Side-chain substitutions in a minibinder for a GntR-type protein

The target is an HTH GntR-type domain-containing protein from Bacillota, and the sequence used may be just one domain of it.

Target sequence: MPWEFDNNKPIYLQIMAILKNKIISGEIAPSEKLSSVRDLAQTAGVNPNTMQRALAELERENLVCSNRTSGRYVTDDEELIMNLKNEYAQSYISELVNHLLQFGYTHEQLIHLIKLELEKGETDYVNKIS

The site combines the target's N-terminal loop (Pro2 to Pro10), the helical residues Ile11 and Tyr12, and a stretch running from the Gly45–Asn47 loop into a helix bearing Asn49, Thr50 and Arg53. The binder, 69 residues long, meets it mainly with helix 3 and partly with helix 2.

Starting binder sequence: SMTRAEIVAAIRRELLEKLARGDLAAVEKALEDLNAVIEAAKERGDDEEYIVLLEDAWDRVYFEYRRRQ

A model of the two together, with the target as the first chain:
């Protein structure tokens, strides 16, 4: 299925975000070989020029590497991948905290709400295996 | 005079109008021509923001063209 893109941002930036999410989730593993520019562009439903631009930017960020004999692959630099993952996590946490503080929650209430949500997942797991 | 963003928006609008009228052959030709414009801009080292706008316009017209196939 083709990828879907918002109208408010350049498509090549959205391709970068999609590929970064696949890397930090492990859907594309460290050192894994990427499909060709042509195949990726076809899957995404974009111009090969746009896909090449996105891949070139990921190479500049060292998340994607090129090798004449191996093609393109995800970096084996797991520290770099962890840093990207932490950056994304911090962004989500900042957004959550900002919105909830605007609702009037105290810091202690926020911590409590997060604890309850995490414990809900643990309870669901225990129930599932019982 | 038109800005580059206004020029690209006009290109996109004209192509989408051709597509809405069902002139698929004209859209296909225009997308080929637009690719040539993009490649020429890259070759002469034109402004990257302008090239990105052209690439983005191509992609959005192609998305609509593909949906009608």
């Amino acid at each position: 299925m083709p990828w879907e893109f918002d109208n408010n941002k350049p498509i090549y930036l959205q391709i970068m975000a999609i590929l970064k999410n696949k890397i930090i989730s492990g859907e594309i593993a460290p050192s894994e070989k990427l499909s060709s520019v042509r195949d990726l562009a076809q899957t995404a439903g974009v111009n090969p020029n746009t896909m090449q631009r996105a891949l070139a930017e990921l190479e500049r960020e060292n998340l994607v590497c090129s090798n004449r004999t191996s093609g393109r692959y995800v970096t084996d630099d797991e520290e770099l991948i962890m840093n990207l993952k932490n950056e994304y996590a911090q962004s989500y946490i900042s957004e959550l905290v900002n919105h909830l503080l605007q609702f009037g929650y105290t810091h202690e209430q926020l911590i409590h709400l997060i604890k309850l949500e995490l414990e809900k997942g643990e309870t669901d797991y225990v129930n599932k295996i019982s | 005079s038109m800005t580059r963003a206004e020029i690209v928006a006009a290109i996109r609008r004209e192509l989408l109008e051709k597509l809405a009228r069902g002139d698929l052959a004209a859209v296909e030709k225009a997308l080929e021509d637009l690719n040539a414009v993009i490649e020429a801009a890259k070759e002469r080292g034109d402004d990257e923001e302008y090239i990105v706008l052209l690439e983005d316009a191509w992609d959005r017209v192609y998305f609509e063209y593909r949906r009608r196939q």

All structures and binding outcomes here come from computation, and none has been measured. Each round compares one binder substitution with the parent sequence, meaning the best design up to that point.

Round 1. Asp59→Gln changes a helix 3 residue that packs against the target's Ile11, Val46 and Thr50 and hydrogen-bonds to Thr50 and the Asn47 backbone. The result is a large predicted loss. The variant has no reliable modelled pose. A short carboxylate probably suits these closely spaced hydrogen-bond donors better than a longer, neutral amide.

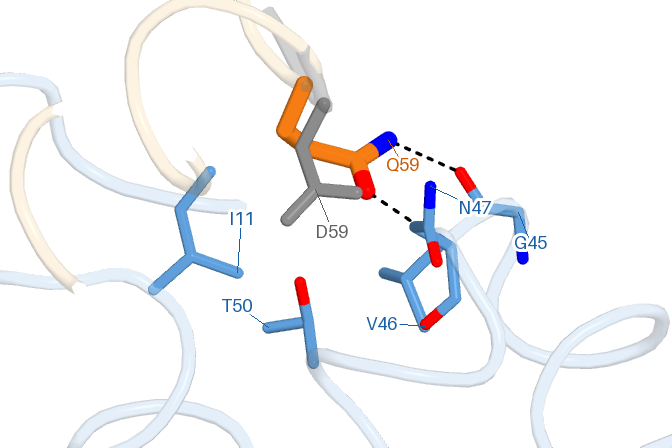
Asp59→Gln near Ile11, Val46, Asn47 and Thr50, with the old side chain gray, the new one orange and target residues blue. Throughout, dashed lines are the polar contacts of just the one model drawn; the description keeps to bonds found in a majority of the models.

Round 2. Trp58→Tyr replaces the helix 3 indole that rests against the target's Asn47. It is predicted to be strongly deleterious. The binder cannot be placed with confidence, so the cause is uncertain, though a smaller ring may cover Asn47 less well.

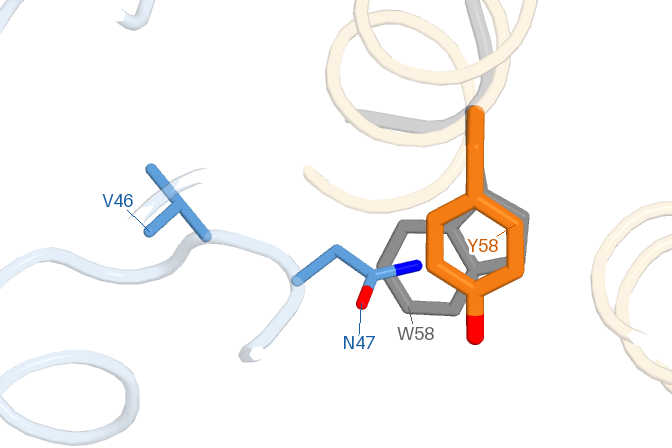
Trp58→Tyr beside the target's Val46 and Asn47.

Round 3. Phe63→Met alters a helix 3 position that has no consistent contact with the target. A predicted gain follows, and Met63 enters the parent sequence. The methionine packs against the target's Phe5, suggesting that a flexible nonpolar chain can reach a surface that the rigid phenyl ring misses.

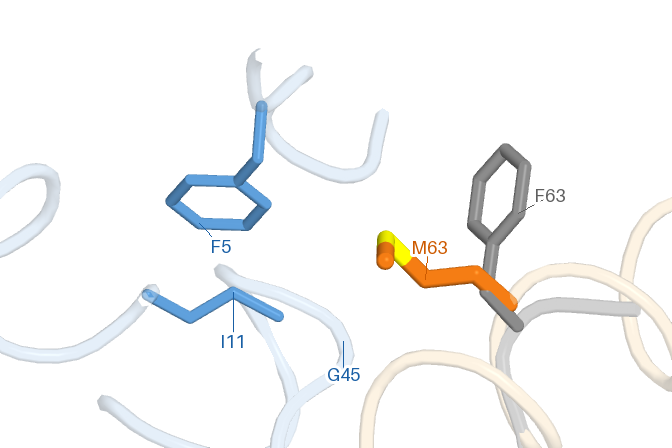
Phe63→Met with the target's Phe5, Ile11 and Gly45.

Round 4. Asn35→Arg acts on helix 2, where the asparagine hydrogen-bonds to the target's Asn47. The predicted loss is large. No dependable pose emerges. Arginine is much longer, and its side chain donates hydrogen bonds without accepting them, so it may be unable to reproduce the close pairing of amides.

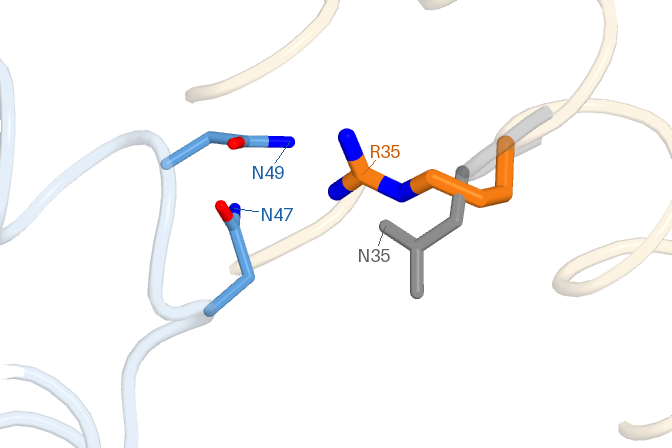
Asn35→Arg near the target's Asn47 and Asn49.

Round 5. Asp56→Trp exchanges a helix 3 carboxylate that lies against the target's Ile11 and hydrogen-bonds to its backbone. This is predicted to be highly deleterious. The tryptophan instead packs on the target's Asn8, Lys9 and Pro10, while the binder's Arg60 loses its hydrogen bonds to Asn7 and the backbones of Asp6 and Lys9. The added nonpolar surface apparently cannot replace a small acceptor next to the Ile11 backbone.

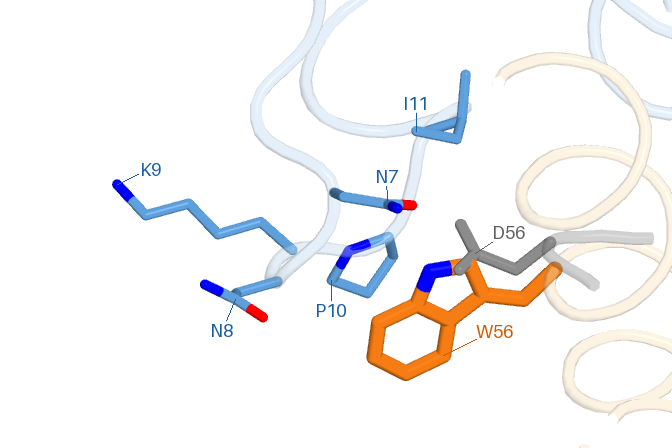
Asp56→Trp alongside the target's Asn7, Asn8, Lys9, Pro10 and Ile11.

Round 6. Asp59→Arg reverses the charge of the residue that sits among the target's Ile11, Val46, Asn47 and Thr50. The outcome is a large predicted loss. As with glutamine, the complex has no trustworthy arrangement. Both replacements are longer and lack the carboxylate, which points to a need for a compact hydrogen-bond acceptor.

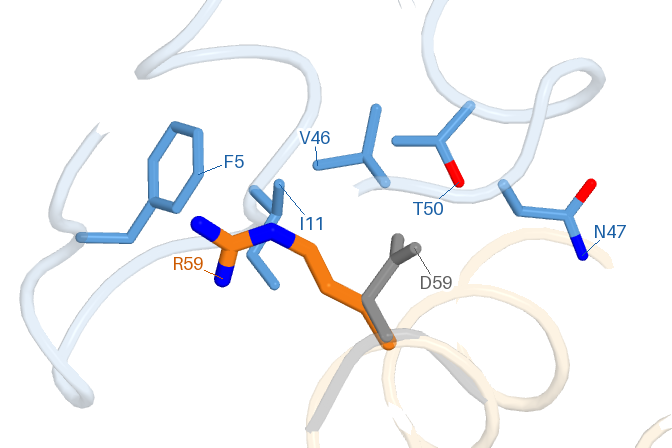
Asp59→Arg, laid onto the earlier design's pose, with the target's Phe5, Ile11, Val46, Asn47 and Thr50.

Round 7. Tyr62→His changes a helix 3 ring that only grazes the target's Gly45. The substitution is predicted to be deleterious. Histidine keeps no steady contact with the target. The larger ring may help cover the loop, but so faint a contact explains the result only in part.

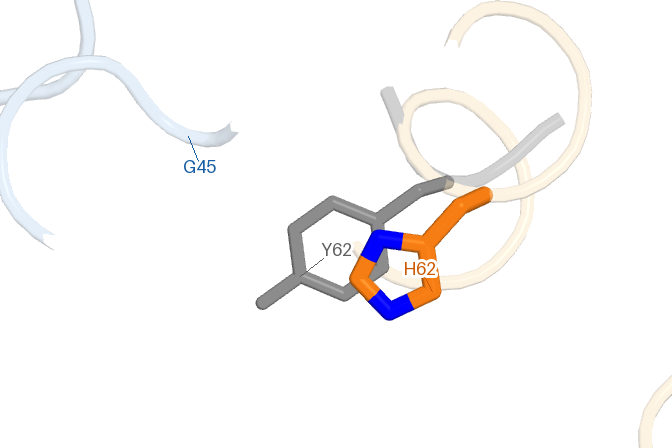
Tyr62→His near the target's Gly45.

Round 8. Glu55→Asp shortens a helix 3 side chain that packs on the target's Asn49 and forms a salt bridge with Arg53. This gives a predicted loss. Aspartate only brushes Asn47, Asn49, Thr50 and Arg53, and the salt bridge is gone. The charge is unchanged, so the missing methylene probably leaves it too far from the arginine.

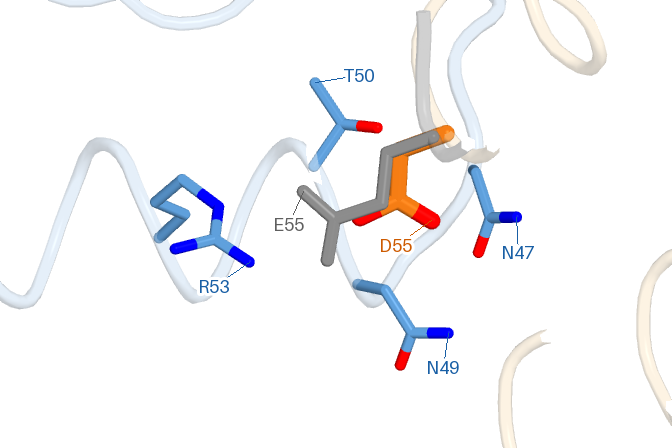
Glu55→Asp facing the target's Asn47, Asn49, Thr50 and Arg53.

Round 9. Asp56→Lys puts an amine in place of the carboxylate that bonds to the backbone of the target's Ile11. A large loss is predicted. The binder finds no convincing pose. Like tryptophan, lysine cannot accept a hydrogen bond from a backbone NH through its side chain, and its charge may also be unwelcome near the target's Lys9.

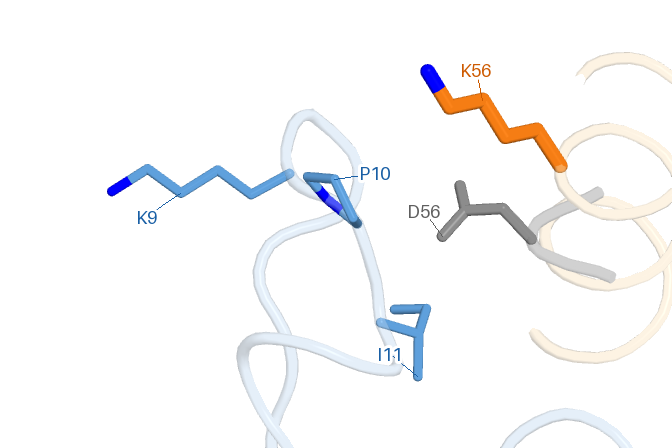
Asp56→Lys near the target's Lys9, Pro10 and Ile11.

Round 10. Trp58→Gly removes the side chain that packs against the target's Asn47. It is predicted to be strongly deleterious. The modelled placement is unreliable. Glycine offers nothing to cover Asn47 and tends to destabilize helices, and either effect could contribute.

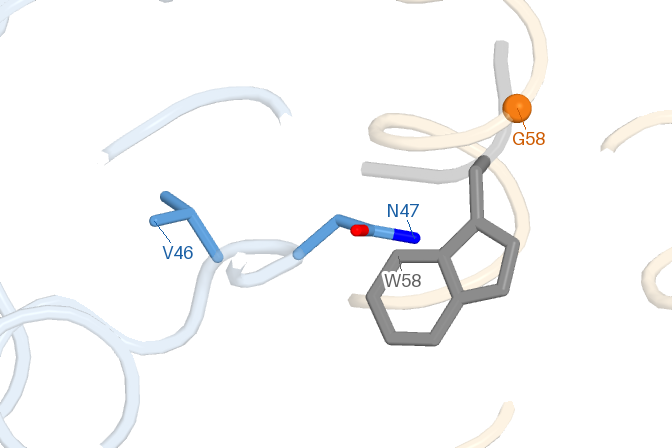
Trp58→Gly next to the target's Val46 and Asn47.

Round 11. Arg66→Gln lies late in helix 3, where the parent's arginine packs on the target's Pro2 and Gly45 and hydrogen-bonds to the Gly45 backbone. The change brings a predicted loss. Glutamine retains only a glancing contact with Gly45, and is probably too short to span both target loops.

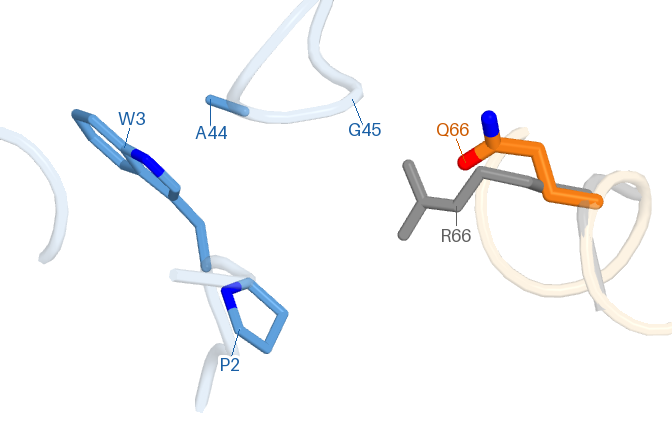
Arg66→Gln with the target's Pro2, Trp3, Ala44 and Gly45.

Round 12. Glu55→Ser trades the residue that contacts the target's Asn49 and Arg53 for a small hydroxyl side chain. The prediction is a loss. Serine packs on Asn47 instead, which seems a poor exchange for the salt bridge and the Asn49 contact.

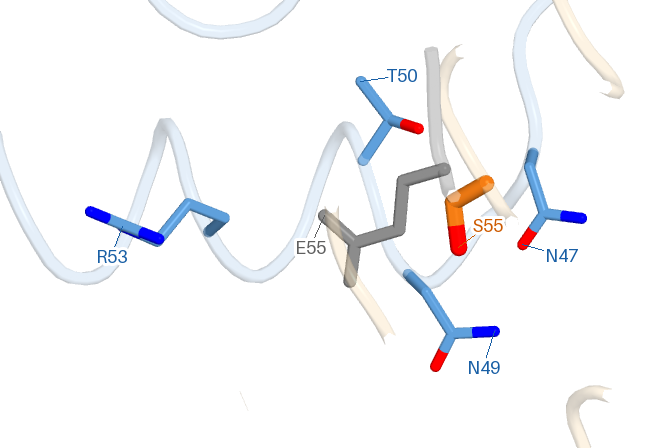
Glu55→Ser among the target's Asn47, Asn49, Thr50 and Arg53.

Round 13. Glu55→Trp sets a bulky aromatic ring where glutamate lies against the target's Asn49 and pairs with Arg53. Here the predicted loss is large. No credible pose results. Beyond giving up the salt bridge, as the shorter replacements do, the indole may crowd the target's helix.

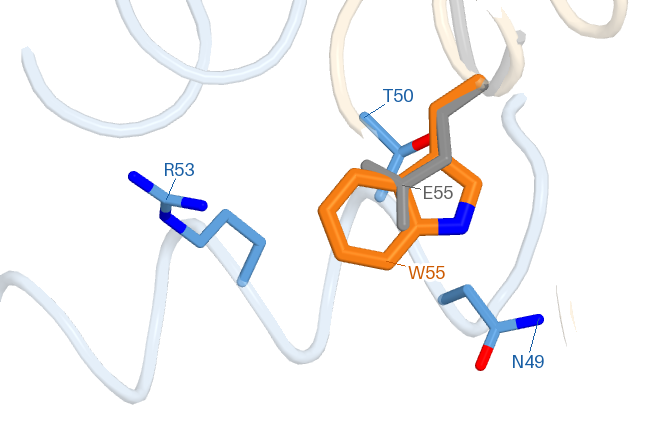
Glu55→Trp by the target's Asn49, Thr50 and Arg53.

Round 14. Trp58→Tyr returns, now in a parent sequence carrying Met63, where the indole still rests on the target's Asn47. It is predicted to be deleterious, though less severely than in round 2. This time tyrosine does pack on Asn47, so the contacts alone do not explain the loss. Taken with glycine, the result suggests that the breadth of the indole matters.

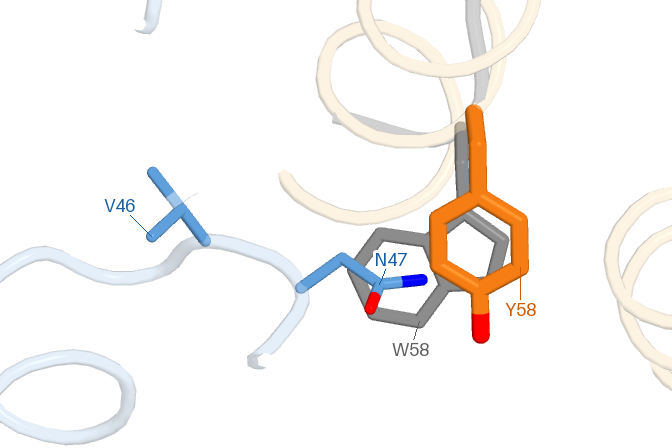
Trp58→Tyr in the Met63 background, beside the target's Val46 and Asn47.

Round 15. Glu55→Asn substitutes a short, neutral amide for the acid that contacts the target's Asn49 and Arg53. A predicted loss results. Asparagine only skims Asn47, Asn49 and Thr50. Elsewhere on the binder, Lys42 gains packing on Asn49 and Val52 loses contact with Arg53. None of the replacements at position 55 shows the salt bridge, which likely needs both glutamate's charge and its length.

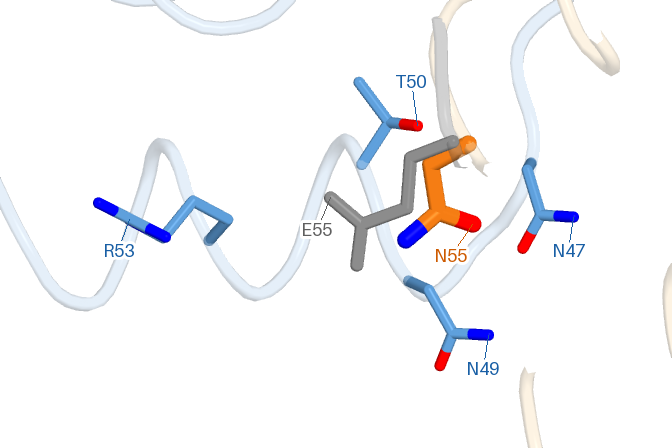
Glu55→Asn opposite the target's Asn47, Asn49, Thr50 and Arg53.

Round 16. Arg60→Ala truncates a helix 3 residue that packs on the target's Asn7 and Ile11 and hydrogen-bonds to Asn7 and the backbones of Asp6 and Lys9. It is predicted to be beneficial, and Ala60 joins Met63 in the parent sequence. Alanine makes only light contact with Asn7. The binder's Ile38 now packs on the target's Asn49, while Asp56 loses its packing on Ile11. The contacts do not readily explain the gain, but the arginine's bonds may barely repay the cost of ordering and desolvating it. Their loss is therefore unlikely to account for round 5 by itself.

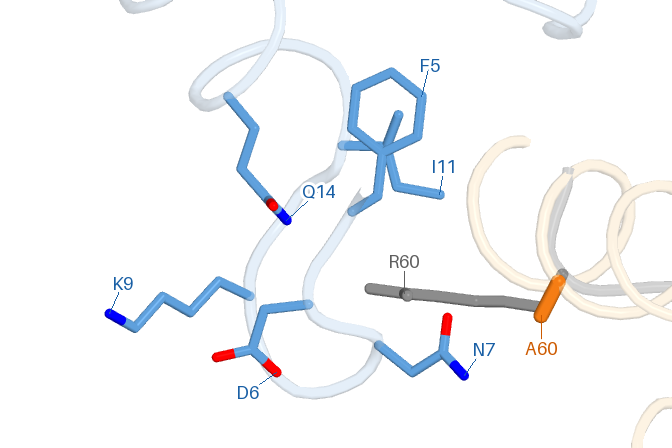
Arg60→Ala near the target's Phe5, Asp6, Asn7, Lys9, Ile11 and Gln14.

Round 17. Lys42→Val replaces a helix 2 lysine that hydrogen-bonds to the target's Asn49. The result is a predicted gain, so Val42 is carried forward. Valine scarcely reaches Asn49, and no new contact accounts for the improvement. An exposed hydrogen bond from a flexible lysine may be worth little, and removing positive charge could help in the region facing the target's Arg53.

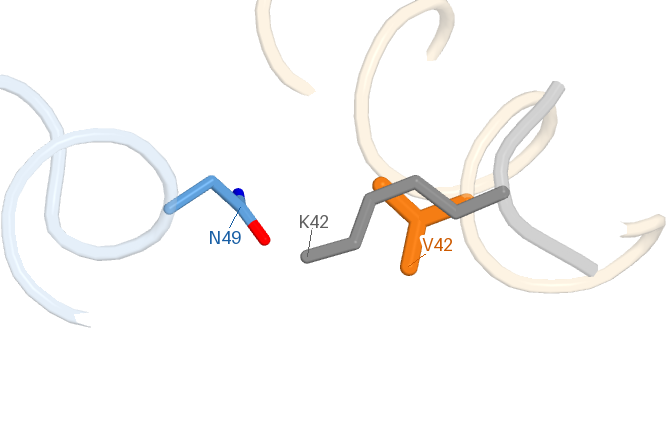
Lys42→Val beside the target's Asn49.

Round 18. Ile38→Tyr enlarges a helix 2 residue that packs on the target's Asn49. It is predicted to be strongly deleterious. Tyrosine still contacts Asn49, and the binder's Asp56 gains packing on Pro10 and Ile11. However, the binder's Asn35 loses its hydrogen bond to Asn47, Glu55 its packing on Asn49, and Asp59 its packing on Thr50. The ring probably shifts the binder enough to loosen the center of the interface.

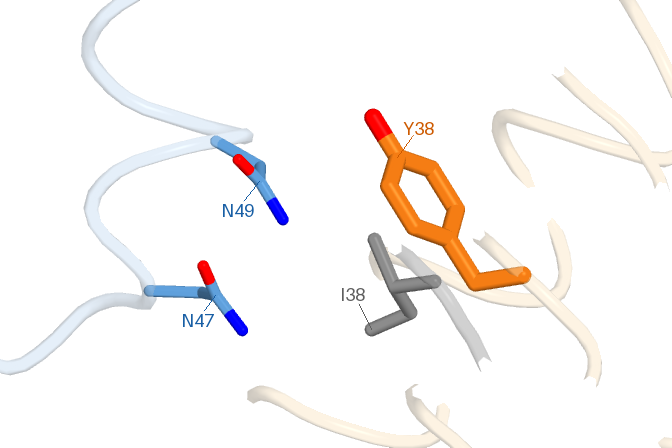
Ile38→Tyr near the target's Asn47 and Asn49.

The best design is the parent sequence from round 17, carrying Lys42→Val, Arg60→Ala and Phe63→Met. It shows a large predicted gain over the start, and its interface is modelled with confidence.

Final binder sequence: SMTRAEIVAAIRRELLEKLARGDLAAVEKALEDLNAVIEAAVERGDDEEYIVLLEDAWDAVYMEYRRRQ

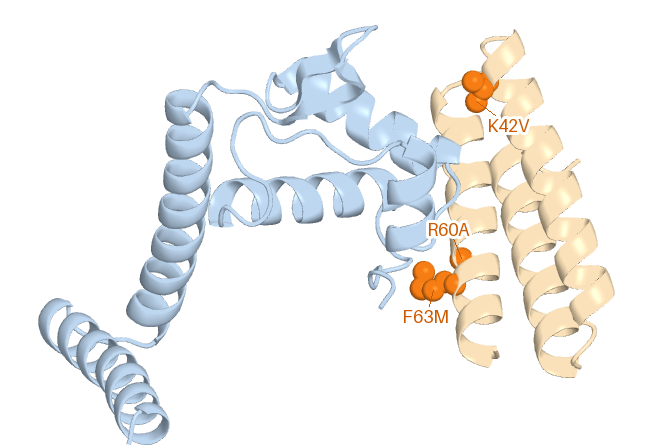
The whole final complex, with the target pale blue, the binder pale orange and the side chains that differ from the start as orange spheres.

For this target, the predictions favor an acidic face on binder helix 3, with each side chain matched in length to its partner. Asp59 bonds to the target's Thr50 and Asn47 backbone, Asp56 bonds to the Ile11 backbone, and Glu55 reaches Arg53. The binder's Glu48 also pairs with Arg53, and Val52 packs on Tyr12 and Arg53, though neither binder position is varied here.

Around that core, the predictions favor the broad ring of Trp58 and the small amide of Asn35 at the target's Asn47, and a modest nonpolar Ile38 at Asn49. Further along binder helix 3, they prefer Tyr62 over the target's Gly45, flexible Met63 against Phe5 and long Arg66 reaching Pro2. At binder positions 42 and 60, valine and alanine are preferred to the long basic residues, despite the hydrogen bonds given up.

The changes to avoid, by these predictions, are positive charge at binder positions 35, 56 and 59, bulky rings at 38, 55 and 56, a longer side chain at 59, and smaller ones at 55, 58, 62 and 66.